The target is a DNA-binding protein from Pseudomonadota.

Target sequence: MQGELHSYIANNVTKGDVIPHSGGCRKIRWTLQGKGKSAGIRVIYYNQLENGVINLLLAYAKSKQENIPSHILKQIVKELDNG

Starting binder: EERRRNERAARRLAEILASNGLYRALKRALYGDSDEEVFFGLARFDRKTAKLVAAAVIRNGKIYMRPVQ

All structures and outcomes described here are computed predictions, and none has been checked by experiment.

## Mutant 1: V53L

The swap V53L, in the binder's second strand, is predicted to improve binding. The valine has no lasting contact with the target, whereas the leucine rests against the target's own Val53, probably because it reaches one carbon further. Binder Arg44 stops packing against target Asn55, yet the mutant becomes the running best.

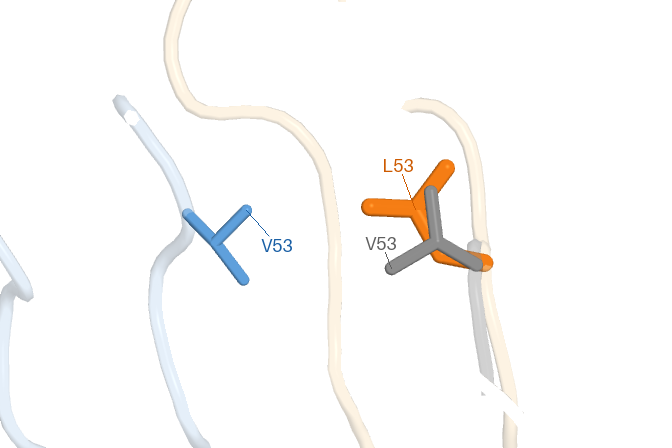
V53L beside target Val53, with the old side chain in gray, the new one in orange and the target in blue. These views use one predicted model apiece and draw its polar contacts as dashes; the text goes by what most predictions agree on, which may be fewer bonds.

## Mutant 2: A50R

A50R, in a binder loop, scores about level with the running best. Alanine lies against target His6 and Ser7. Arginine keeps Ser7, trades His6 for Ala10 and hydrogen-bonds to target Asn11. The gains and losses may simply cancel, and Ala50 stays.

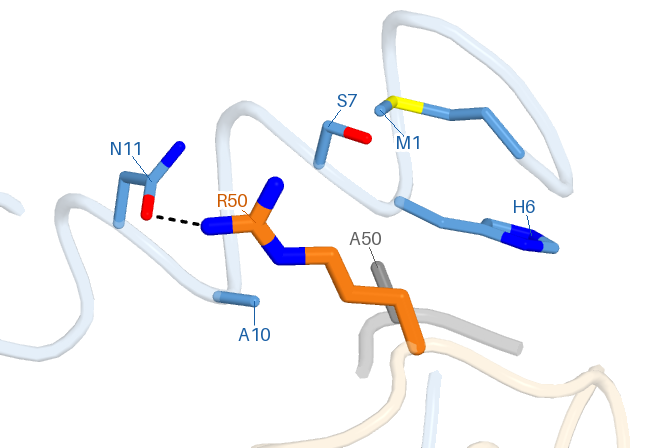
A50R with target His6, Ser7, Ala10 and Asn11.

## Mutant 3: L17F

In the binder's first helix, L17F is expected to leave affinity much as it is. Leucine already meets target Leu58 and Ile76, and phenylalanine extends this hydrophobic contact to Leu57. The patch seems to have room for a ring without rewarding it, so the swap is not kept.

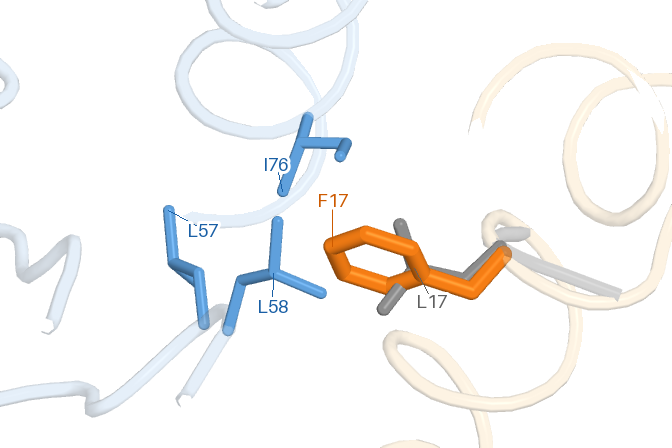
L17F with target Leu57, Leu58 and Ile76.

## Mutant 4: L22N

L22N, in the binder's second helix, is expected to enhance affinity. Like leucine, asparagine sits against target Ile72, but its amide also hydrogen-bonds to target Gln75. Binder Ile16 gains contact with target Gln75 and Ile76, while binder Leu42 loses target Leu57. The likely benefit is a polar interaction added without giving up the packing on Ile72. Asn22 joins Leu53 in the running best.

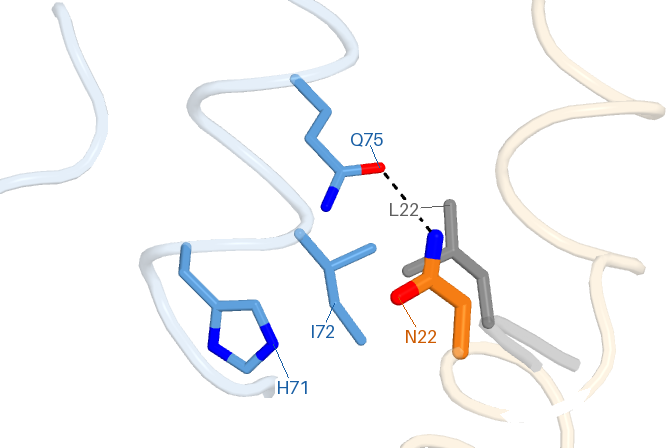
L22N with target His71, Ile72 and Gln75.

## Mutant 5: L26S

One turn along the same helix, L26S is predicted to impair binding. Leucine nestles against target Ile68 and Ile72, whereas the small, polar serine finds no stable partner. The binder shifts, and its Asn22 loses both Ile72 and the hydrogen bond to Gln75. New contacts from binder Asn20, Tyr23 and Leu42 apparently fail to compensate, suggesting that a sizable hydrophobic side chain here helps seat the helix. Leu26 is retained.

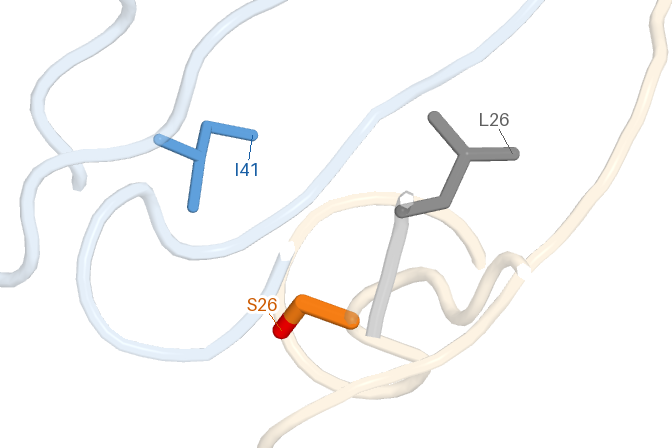
L26S with target Ile41, the old binder laid onto the new pose.

## Mutant 6: L26M

With L26M, predicted binding is essentially unchanged. Methionine keeps the contact with target Ile72 and touches Pro69 in place of Ile68. Taken with the serine result, this implies that hydrophobic bulk matters more here than exact shape. The running best keeps its leucine.

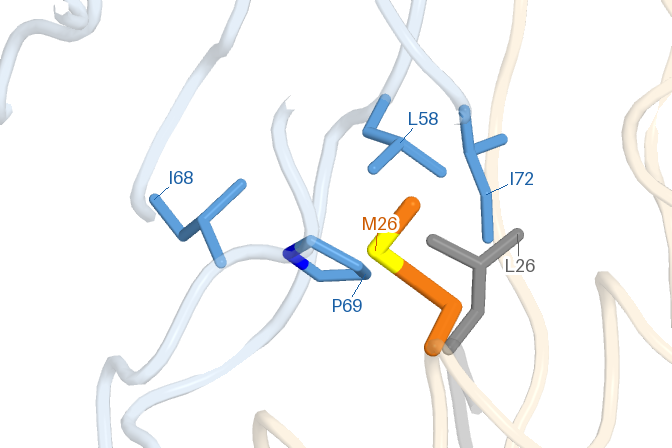
L26M with target Leu58, Ile68, Pro69 and Ile72.

## Mutant 7: R66Y

The loop swap R66Y, near the binder's C-terminus, scores on a par with the running best. Arginine only grazes target Gln2, and tyrosine makes no persistent contact, so there is probably little at stake here. Binder Leu42 regains target Leu57, but the swap is not carried forward.

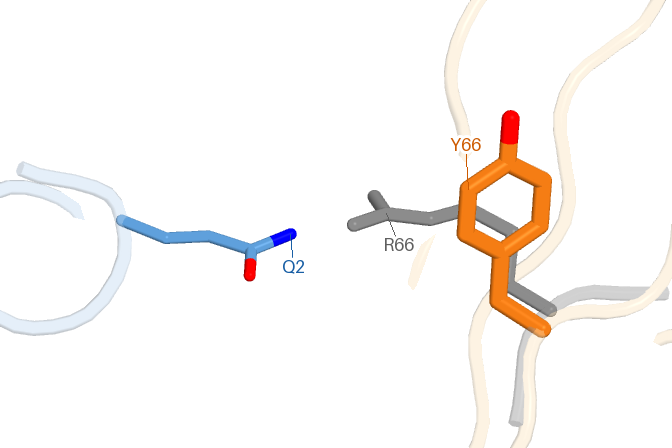
R66Y with target Gln2.

## Mutant 8: R44W

R44W, in the binder's first strand, is expected to reduce affinity sharply. Arginine hydrogen-bonds to target Gln48 and Asn55 while lying against target Val53. Tryptophan packs against Val53 and Asn55 but makes neither bond, and binder Asn22 also loses its bond to target Gln75. Added packing by binder Leu42 and Leu52 does not appear to replace these polar interactions. Arg44 stays.

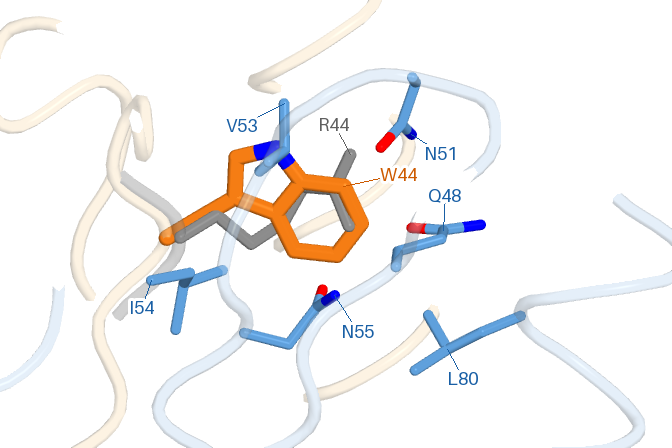
R44W with target Gln48, Val53, Asn55 and their neighbors.

## Mutant 9: F45V

At the next strand position, F45V has little effect on predicted binding. Phenylalanine contacts target His6, Ile9, Ile54 and Leu56. Valine keeps the backbone hydrogen bond to Ile54, but its side chain reaches only His6 and Leu56. Binder Arg44 loses its bond to target Gln48, and binder Ala50 loses His6. Meanwhile, binder Leu42 picks up target Leu57 and binder Leu52 picks up His6, which may offset the losses. Phe45 remains in the running best.

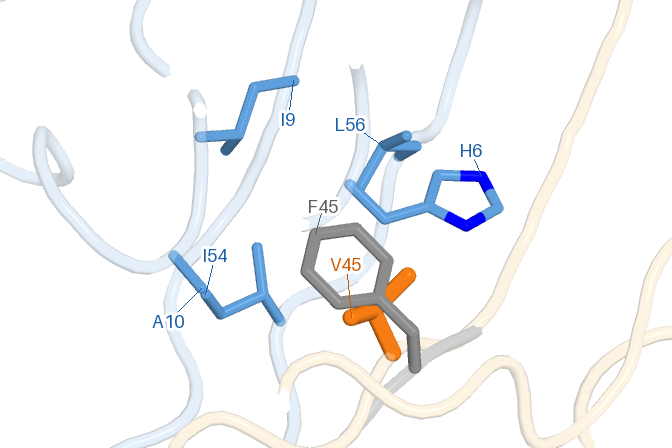
F45V with target His6, Ile9, Ala10, Ile54 and Leu56.

## Mutant 10: G41N

G41N, also in the first strand, scores above the running best. Glycine forms a backbone hydrogen bond with target Leu58, whereas asparagine lacks that bond and only brushes target Leu56, Leu57 and Leu58. Next door, binder Leu42 recovers its packing against Leu57. That contact also returns in mutants that bring no gain, so the contacts do not readily explain this result. The running best now carries Asn41 along with Asn22 and Leu53.

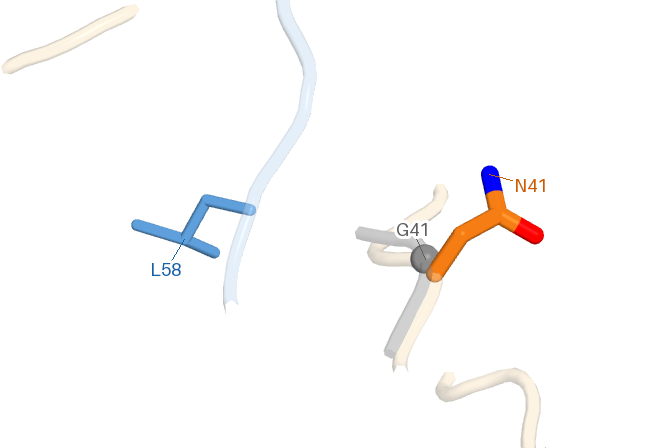
G41N with target Leu58.

## Mutant 11: F45I

F45I is predicted to impair binding severely. In the running best, binder Phe45 lies against target His6, Ile9 and Ile54 and pairs with the Ile54 backbone. The isoleucine mutant cannot be placed reliably on the target, so its contacts are unknown, and it is dropped. Neither the loss of the ring nor branching near the backbone is a sufficient explanation, because valine shares both features. Valine was tried before G41N, however, and the position may have become less forgiving since.

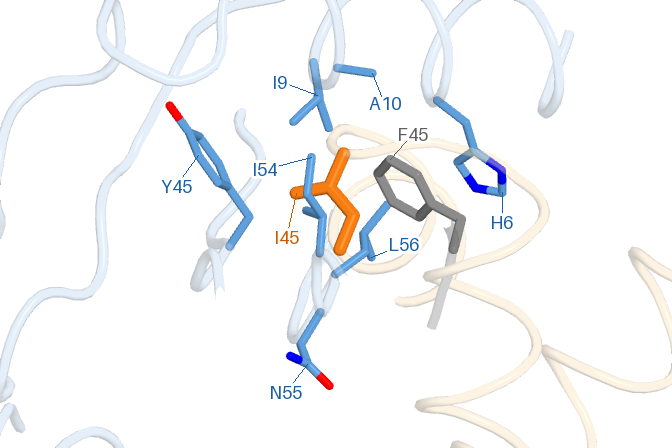
F45I laid onto the earlier design's pose, with target His6, Ile9, Ile54 and Leu56 among the residues drawn.

## Mutant 12: E36D

E36D, in a binder loop, is expected to be neutral for affinity. The swap shortens the side chain while preserving its negative charge, and neither residue engages the target consistently. A backbone hydrogen bond appears between binder Leu30 and target Lys64 without evident benefit, and Glu36 stays.

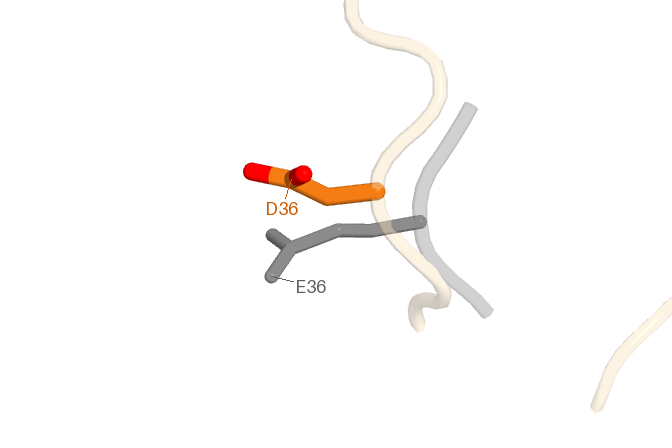
E36D, with no target residue close enough to be drawn.

## Mutant 13: F45L

F45L scores far below the running best. As with isoleucine, no trustworthy bound arrangement emerges to compare with the ring's contacts at target His6, Ile9 and Ile54. Hydrophobic character alone seems insufficient here, at least in a binder carrying Asn41. Phenylalanine is kept.

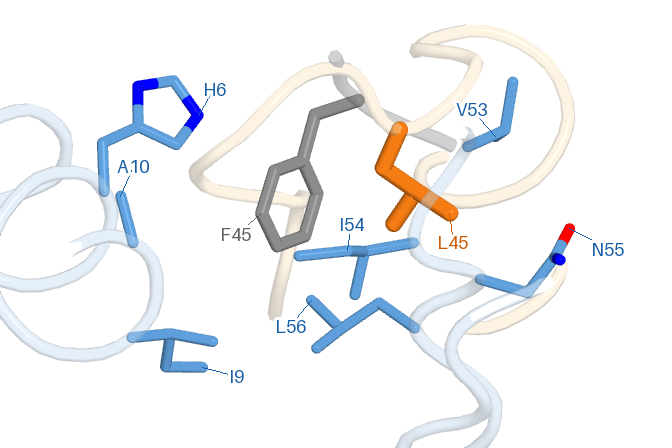
F45L with target His6, Ile9, Ile54, Leu56 and nearby residues.

## Mutant 14: F40M

A large drop in affinity is predicted for F40M, in the binder's first strand. Phenylalanine leans on target Leu58, while the methionine mutant's placement is too uncertain for contacts to be read. A flexible chain may be a poor substitute for the rigid ring, either against Leu58 or within the binder's own fold. The swap is discarded.

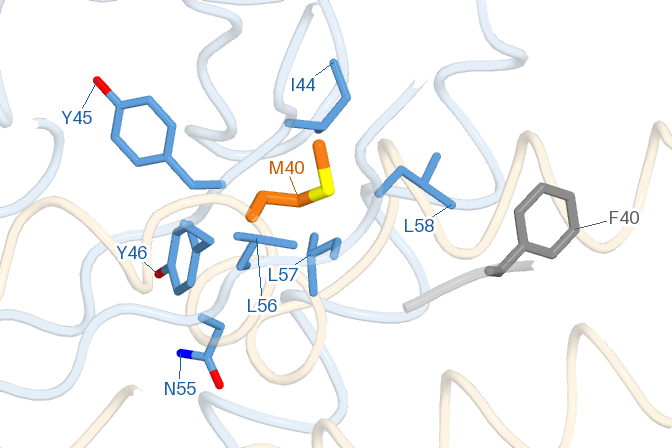
F40M laid onto the earlier design's pose, with target residues including Leu56, Leu57 and Leu58.

## Mutant 15: N22L

N22L, which restores the starting residue in the second helix, is expected to reduce affinity greatly. Leucine still touches target Ile72 but cannot hydrogen-bond to Gln75 through its side chain. Binder Ile16 also loses Gln75, binder Ala29 loses target Pro69, and binder Leu26 exchanges target Ile72 for Ile68. Although binder Leu13 gains target Leu57, the forward and reverse swaps together suggest that the amide helps align the binder's helices on the target. Asn22 stays.

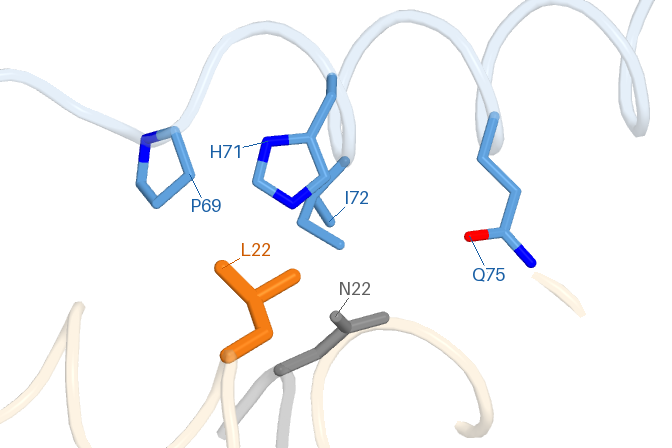
N22L with target Pro69, His71, Ile72 and Gln75.

## Mutant 16: D46L

At the end of the binder's first strand, D46L is predicted to impair binding markedly. Aspartate makes only glancing contact with target Gly52, and the leucine mutant has no dependable pose. So slight a contact does not explain the loss. Aspartate often stabilizes turns and might shape the following loop, but that is conjecture. The swap is not adopted.

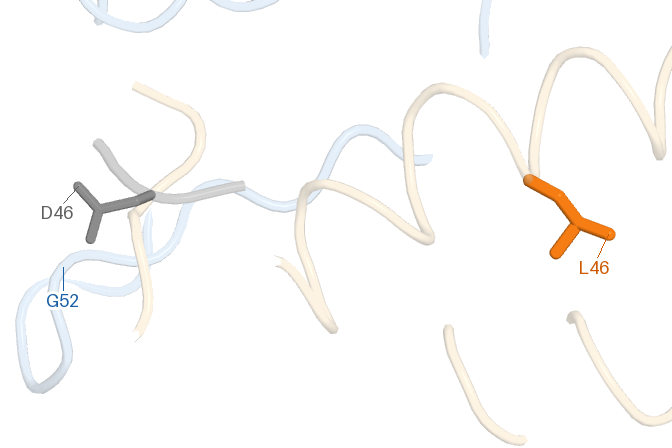
D46L laid onto the earlier design's pose, with target Gly52.

## The best design and what the target favors

The best design overall combines L22N, G41N and V53L, and its predicted binding is far better than that of the starting binder.

Final binder: EERRRNERAARRLAEILASNGNYRALKRALYGDSDEEVFFNLARFDRKTAKLLAAAVIRNGKIYMRPVQ

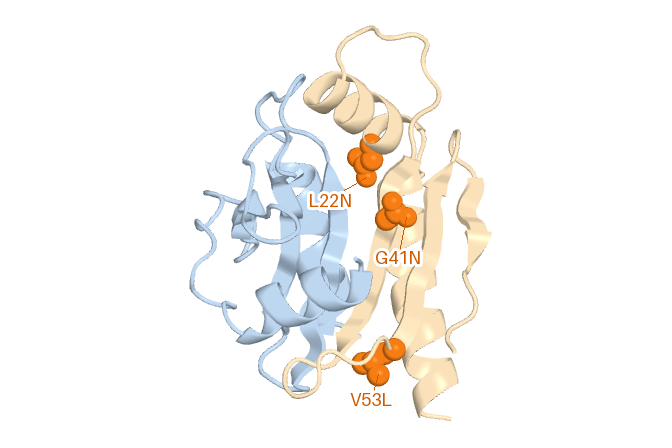
The whole final complex, with the target in pale blue, the binder in pale orange and the side chains changed by L22N, G41N and V53L as orange spheres.

The final interface is modelled with confidence, and the predictions favor a binder that offers both a pairing strand and a helical face. Along the strand and its adjoining loop, binder Ala43, Phe45 and Arg47 form backbone hydrogen bonds with target Leu56, Ile54 and Gly52, respectively. The favored binder side chains are an aromatic ring at 40 against target Leu58, arginine at 44 to bond with target Gln48 and Asn55, and phenylalanine at 45 against target His6, Ile9 and Ile54. Leucine at binder position 53 reaches target Val53, and asparagine is preferred to glycine at 41 for reasons that remain unclear.

On the helical face, the predictions favor hydrophobic packing with well-placed polar partners. Binder Leu13, Ile16 and Leu17 gather around target Ile76, and binder Arg12 forms a salt bridge with target Glu79. Binder position 22 does better with an amide that can bond to target Gln75, while 26 suits leucine or methionine against target Ile72.

In the binder, the predictions argue against serine at 26, methionine at 40, and the hydrophobic replacements tried for Asn22, Arg44 and Asp46. They also disfavor isoleucine or leucine at 45 in the Asn41 design, although valine is tolerated in an earlier one. The loop swaps at 36, 50 and 66 and the larger side chain at 17 bring no expected gain, even where they add a contact.